# Editing a minibinder against Glyoxalase domain-containing protein 5

The target was Glyoxalase domain-containing protein 5.

Target sequence: MTHSGITIKRLDHLVLTVADVAKTVQFYTNVLGMEEVTFKSTRKALKFGEQKINLHEAGKEFEPKANVPTPGSADICLIAHNHSIEDIINYLKACGVSIEEGPVERTGALGAIQSVYFRDPDKNLIEVSIY

Starting binder sequence: MSDEELVEEIARELERQGRPYQARAVRKMAKNFMEGAKRKEAESFLRFLERLKKIDKKLEKEAKELIKRFSKELKSQ

Predicted starting complex, target first:
Amino acid sequence: MTHSGITIKRLDHLVLTVADVAKTVQFYTNVLGMEEVTFKSTRKALKFGEQKINLHEAGKEFEPKANVPTPGSADICLIAHNHSIEDIINYLKACGVSIEEGPVERTGALGAIQSVYFRDPDKNLIEVSIY
Amino acid sequence: MSDEELVEEIARELERQGRPYQARAVRKMAKNFMEGAKRKEAESFLRFLERLKKIDKKLEKEAKELIKRFSKELKSQ
Repeated sequence: MTHSGITIKRLDHLVLTVADVAKTVQFYTNVLGMEEVTFKSTRKALKFGEQKINLHEAGKEFEPKANVPTPGSADICLIAHNHSIEDIINYLKACGVSIEEGPVERTGALGAIQSVYFRDPDKNLIEVSIY
Repeated sequence: MSDEELVEEIARELERQGRPYQARAVRKMAKNFMEGAKRKEAESFLRFLERLKKIDKKLEKEAKELIKRFSKELKSQ
């Protein structure tokens, strides 16, 4: 269908610009079970599956960087496994994380998903879903 | 040791480990359980405790004991 001189296999990582790296790391490791990783001696990332989220501190971004690096500008969907949507919602509530919307049905890349939405420390929109 | 004291021991260890979100979760889910949570919520809490038991060797004994006590209570309902 679409032809190009490049074939993309997968998303390897994205970068979030955040107000407070330590708070972001605490949230994503505690609440979402991601692994904190340090690379290039001082840089932080959050690893999950075969992907990672690299973190830049607002105002101290590493080059090259996004044109307008902005805390709170992201809207991401993460697929969870080995949980029911009800268990995810119960856990989030018990963590003190407010549910903005869900459970609701949405369309993922591979078909229908059940989703819950909430905010991270910078108010990025986080969707956690199960197929 | 009372159920409340065991819950607090788990929560304080999670806090010492830098996991205050999980500590808050344990306290909240245990409170809900003790106040008569519905069966689905109670089972959700037991699954959470099972994950803590598997992942955290420092909490294994306490989580196992709490699972034992709360499973017995749920079964008697």

Nothing here was measured: all structures and outcomes are computed predictions.

## S76A

The S76A design was compared with the incumbent, the best design so far, which at this point was the starting binder. Its predicted binding was judged equivalent. Neither serine nor alanine at this position in binder helix 4 made lasting contact with the target, so removing the hydroxyl cost no interaction there. The edit was not kept.

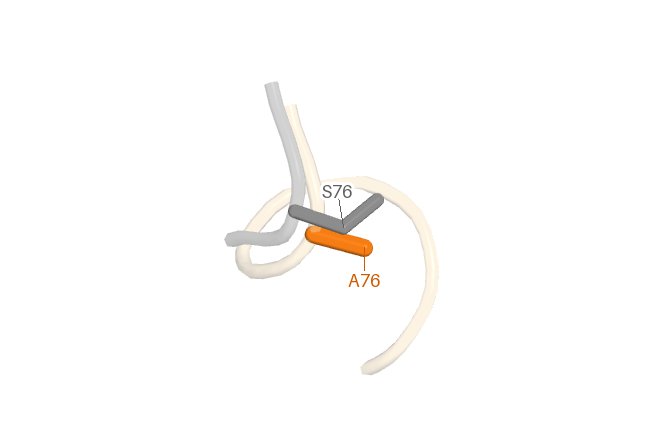
S76A, with the old side chain in gray and the new in orange; target residues, blue in these close-ups, are too distant to appear here. The close-ups each come from a single predicted structure, whose polar contacts are dashed; only those that persist from model to model count as bonds in the text.

## R24A

For the R24A design, the predicted strength of binding persisted. The arginine, in binder helix 2, had rested against target C95 and G96, whereas alanine only grazed target A94 and C95. Meanwhile, binder M29 gained packing against target N90, and binder S44 formed a hydrogen bond to it. The long side chain appeared dispensable, but the incumbent stayed.

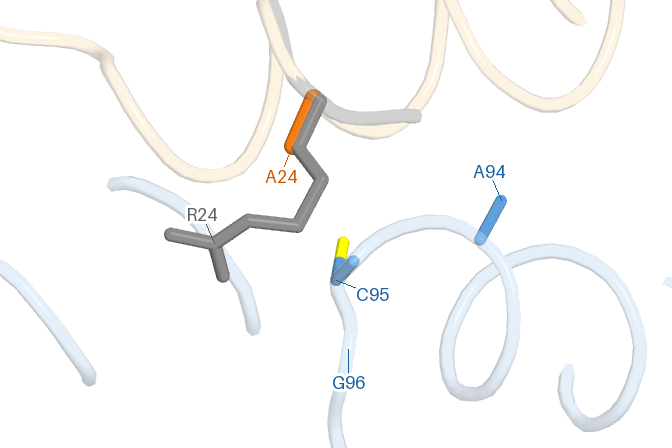
R24A beside target A94, C95 and G96.

## R19E

R19E amounted to a large downgrade to predicted binding and was discarded. Both arginine and glutamate at this binder loop position lay against target N30, but the backbone of neighboring binder G18 lost its hydrogen bond to that residue. New contacts between binder S44 and target N90 did not compensate. Reversing the charge may have unsettled the loop, although the contacts hardly explain so large a loss.

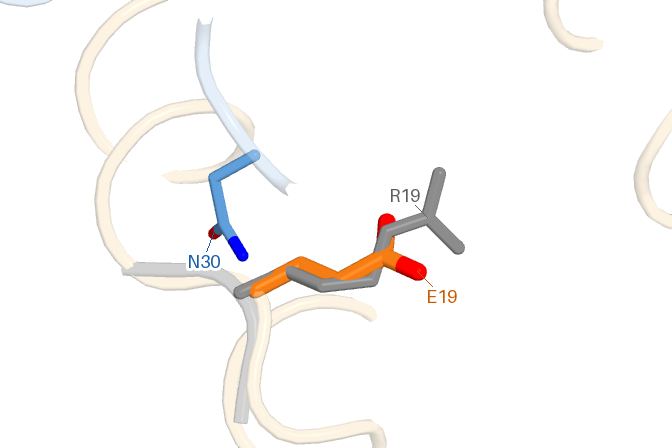
R19E beside target N30.

## E41R

Set against the incumbent, the E41R design was predicted to bind about equally well. Glutamate and arginine at this site in binder helix 3 each merely brushed target N90, which probably explains why either charge was tolerated. Binder M29 and S44 gained contacts with target N90, again without evident benefit. The edit was not carried forward.

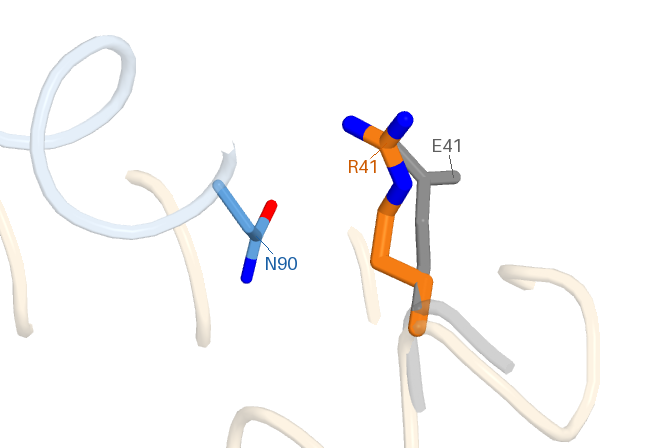
E41R near target N90.

## R24F

With R24F, the modelled strength of binding shrank sharply, and the edit was dropped. Phenylalanine retained the arginine's packing on target C95 and G96 and added target A94. Binder Q22 gained a hydrogen bond to the backbone of target N30, while binder A25 lost contact with target Y91. Since alanine had been tolerated here, the likely cause was the arrival of a rigid, bulky ring rather than the loss of charge.

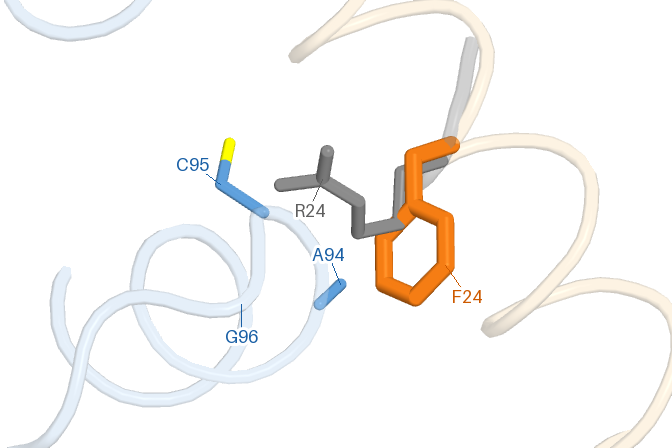
R24F beside target A94, C95 and G96.

## A25L

Think of A25L as a severe downgrade to predicted binding. The alanine, in binder helix 2, had nestled against target Y91, A94 and C95, close enough for a hydrogen bond between its backbone and that of A94. Leucine retained only the Y91 contact, and the binder shifted.

Binder Y21 made new contacts with target V31, L32 and G33, but binder G18 and R19 let go of target N30, and binder P20 left target Q26. The larger side chain apparently prevented the helices from approaching closely. Alanine was retained.

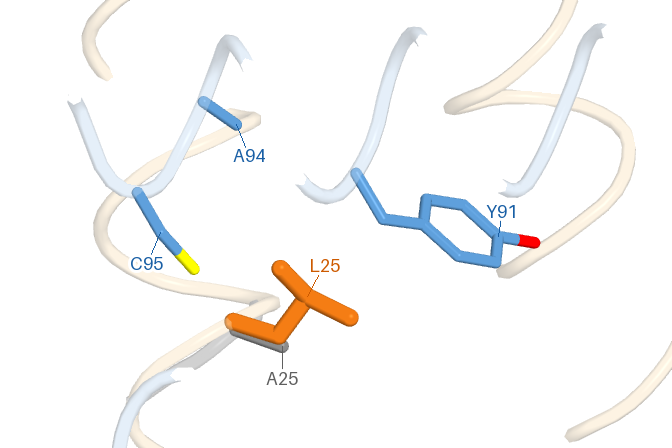
A25L with target Y91, A94 and C95, the old binder superimposed on the new pose.

## A25V

The A25V design was weighed against the incumbent, and its predicted binding was judged far worse. Where alanine had fitted against target Y91, A94 and C95, valine left the binder with no reliable placement. Valine adds just two methyl groups, but it branches next to the backbone and favors helices less, and either property could have mattered. The edit was rejected.

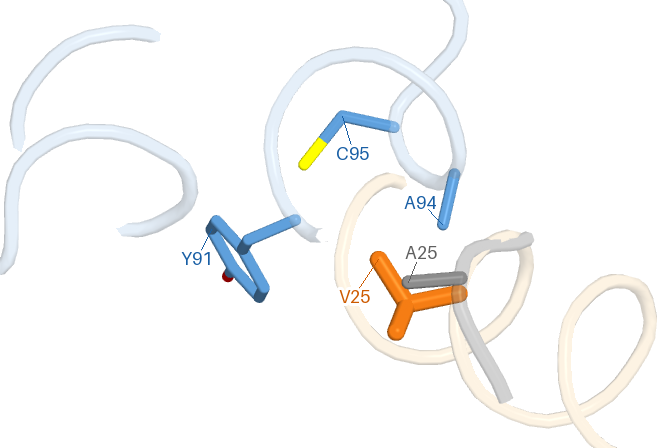
A25V with target Y91, A94 and C95.

## A25M

For the A25M design, the computed strength of binding fell steeply, so the incumbent stood. The arrangement of the complex was too uncertain to show what replaced alanine's contacts. Methionine is unbranched, flexible and comfortable in helices, so its failure pointed to size as the main difficulty at this position.

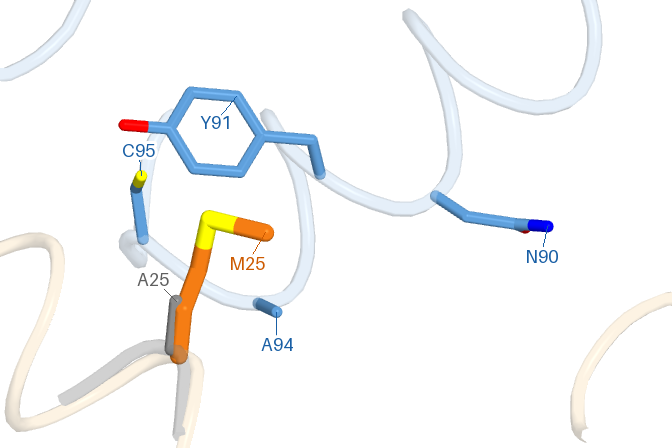
A25M superimposed on the earlier design's pose, with target N90, Y91, A94 and C95.

## A25R

A25R represented a major downgrade to expected binding and was set aside. No dependable binding arrangement emerged. Arginine brought length and charge to a site where alanine had offered only a methyl group. Together, the substitutions suggested that there was too little room beside target A94 and C95 for a larger residue, whether nonpolar or charged.

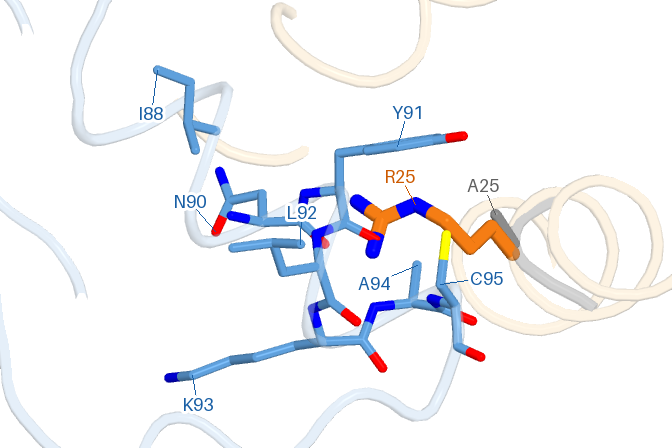
A25R superimposed on the earlier design's pose, among target residues including N90, Y91, A94 and C95.

## Q22N

Compared with the incumbent, the Q22N design was judged equivalent in predicted binding. The glutamine, in binder helix 2, had only skimmed target N30 and Y91. The shorter asparagine packed against N30 and formed hydrogen bonds to its backbone and to Y91.

However, binder A25 lost contact with target Y91, binder S44 lost its hydrogen bond to target D87, and the backbone of binder G18 switched partners from target N30 to Q26. Gains and losses may have cancelled, and the edit was not adopted.

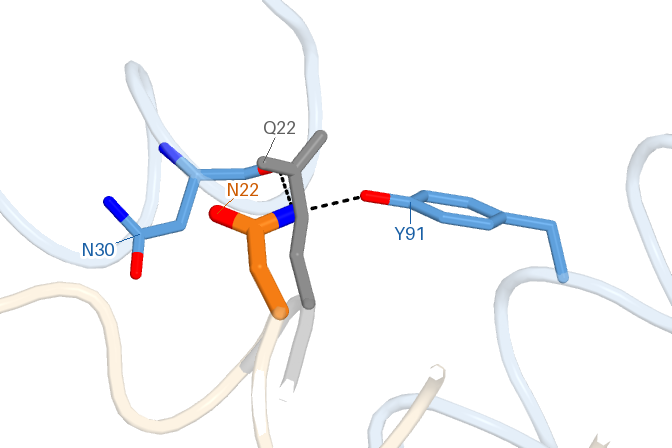
Q22N beside target N30 and Y91.

## M29W

For the M29W design, the predicted strength of binding grew. Like methionine, the tryptophan in binder helix 2 lay against target Y91 and A94, but its broad aromatic ring may have covered them more fully. Binder Q22 also gained packing on target N30 and a hydrogen bond to its backbone, and binder S44 gained a hydrogen bond to target N90, although binder A25 lost contact with target Y91. Part of the benefit could therefore have been indirect. This design became the incumbent.

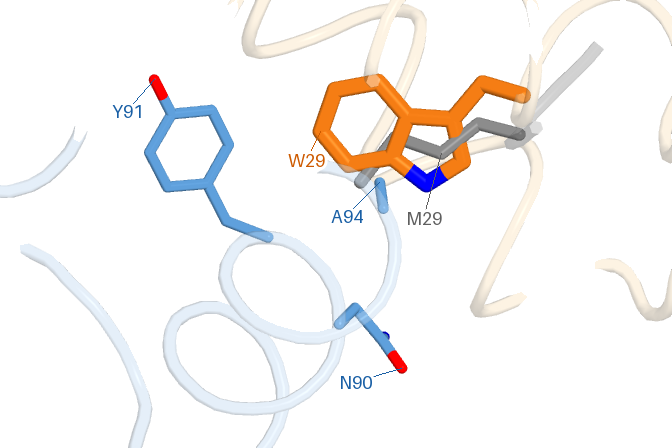
M29W beside target N90, Y91 and A94.

## Q22E

Q22E was a downgrade to modelled binding and was not kept. In the new incumbent, the glutamine lay against target N30 and hydrogen-bonded to its backbone; glutamate made only glancing contact with target N30 and Y91. Binder G18 and R19 also lost their hold on N30, while binder A25 regained target Y91 and binder K40 formed a salt bridge with target E86.

Glutamine and asparagine can donate a side-chain hydrogen bond to a backbone carbonyl, whereas charged glutamate cannot. That difference plausibly explains why the amides suited this position better.

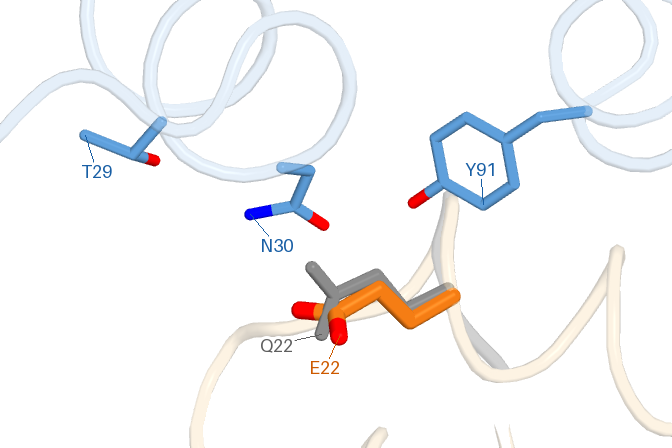
Q22E beside target T29, N30 and Y91.

## G18N

The G18N design was assessed against the incumbent, and its predicted binding was judged better. Glycine in this binder loop had offered only a backbone hydrogen bond to target N30. Asparagine preserved that bond and added another to target Q26. Pairing its amide with a nearby polar residue, without sacrificing existing contacts, probably accounted for the gain. G18N joined M29W in the incumbent.

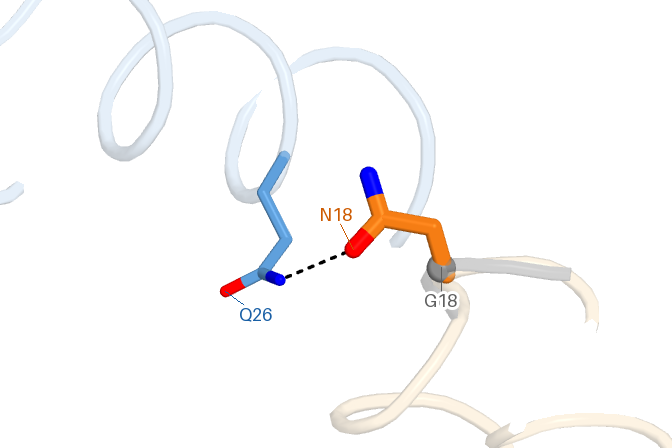
G18N beside target Q26.

## F33V

With F33V, the expected strength of binding shrank, and phenylalanine was retained. Neither residue at this position in binder helix 2 touched the target consistently. Even so, binder Y21 lost contact with target V97, while binder W29 and R51 gained packing on target N90 and H83, respectively. The phenylalanine may have supported the binder's own fold, but the interface contacts do not settle the cause.

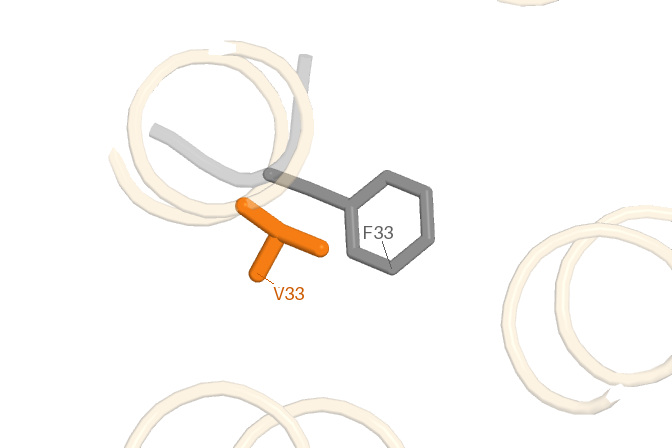
F33V, with no target residue near enough to be shown.

## M34R

Think of M34R as a neutral edit for predicted binding. Neither methionine nor arginine at this site in binder helix 2 engaged the target steadily, so the added charge presumably had no partner there. The incumbent was unchanged.

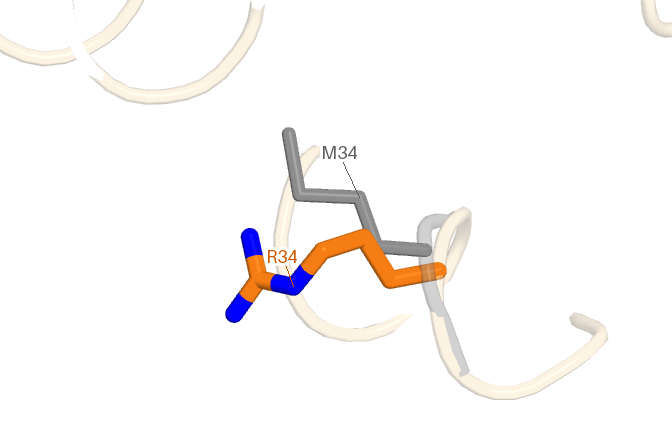
M34R, with no target residue within drawing range.

## E65D

Against the incumbent, the E65D design showed equivalent computed binding. The edit shortened an acidic side chain in binder helix 4 while preserving its charge, and neither version made sustained contact with the target. It was not taken forward.

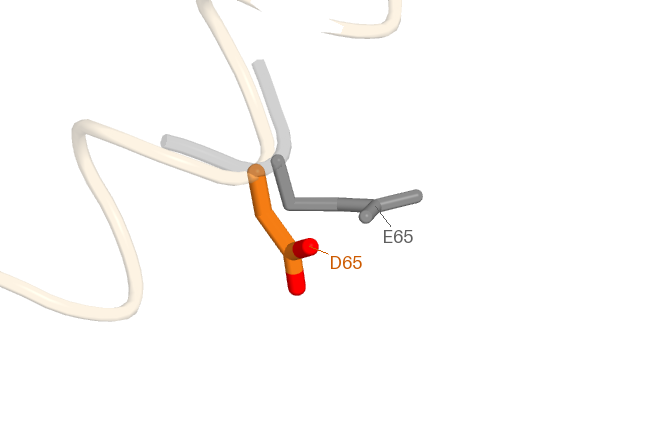
E65D, with no target residue close enough to appear.

## Y21Q

For the Y21Q design, the predicted strength of binding dropped greatly. The tyrosine, in binder helix 2, had packed among target Q26, F27, N30, V31, C95 and V97, with its backbone hydrogen-bonded to N30. With glutamine, the binder could not be placed with confidence. A flexible, polar side chain probably could not replace an aromatic ring bridging two target helices across a partly hydrophobic surface. Tyrosine stayed.

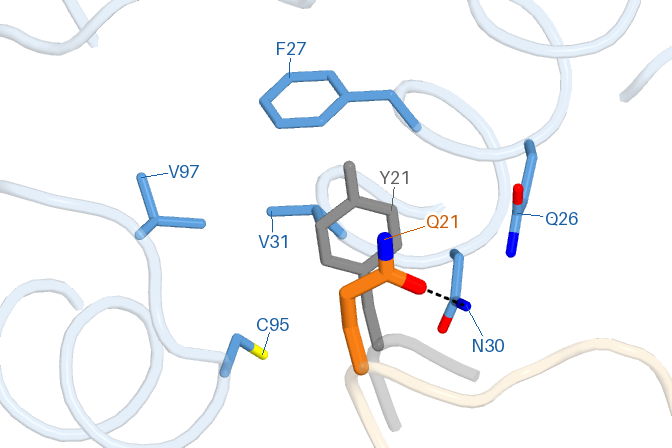
Y21Q with target Q26, F27, N30, V31, C95 and V97.

## S76A

Repeated on the incumbent carrying G18N+M29W, S76A was again neutral for predicted binding. As before, neither serine nor alanine in binder helix 4 held any steady contact with the target, and the edit was left out.

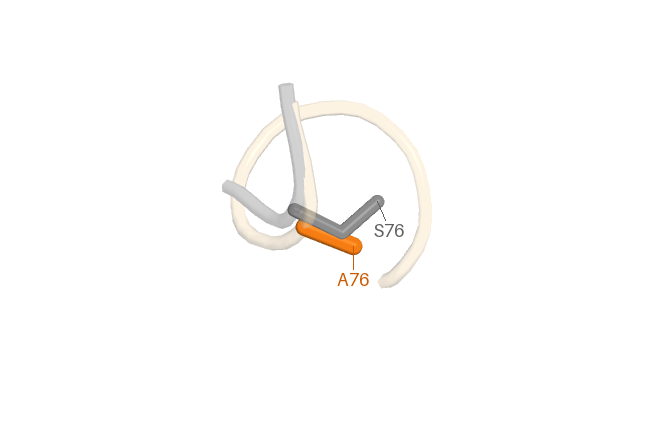
S76A, with no target residue near enough to be drawn.

## G18N+M29W

The best design overall carried G18N+M29W. It was predicted to bind better than the starting binder, and its interface was modelled with confidence.

Final binder sequence: MSDEELVEEIARELERQNRPYQARAVRKWAKNFMEGAKRKEAESFLRFLERLKKIDKKLEKEAKELIKRFSKELKSQ

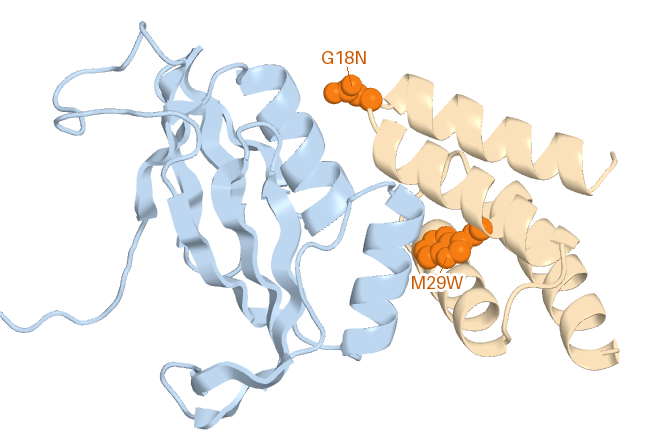
The whole final complex, with the target in pale blue, the binder in pale orange and the side chains changed by G18N+M29W as orange spheres.

## What this target wants from a binder

The predictions favored a binder helix with a very small residue between two aromatic ones. Binder Y21 bridged the target surfaces around F27 and C95, binder A25 sat tightly against target A94 and C95, and binder W29 covered target Y91 and A94. Nearby, neutral amides were favored: binder N18 hydrogen-bonded to target Q26, and binder Q22 to target N30 and Y91.

In helix 3, binder K40 and R47 formed salt bridges with target E86 and D87, respectively, binder S44 hydrogen-bonded to target D87 and N90, and binder F48 rested on target Y91. These positions were never edited, so their importance remained untested.

The predictions argued against enlarging binder A25, exchanging Y21 for glutamine, placing glutamate at binder position 19 or 22, or putting phenylalanine at position 24. They also favored keeping binder F33 over valine, even though it made no steady contact with the target.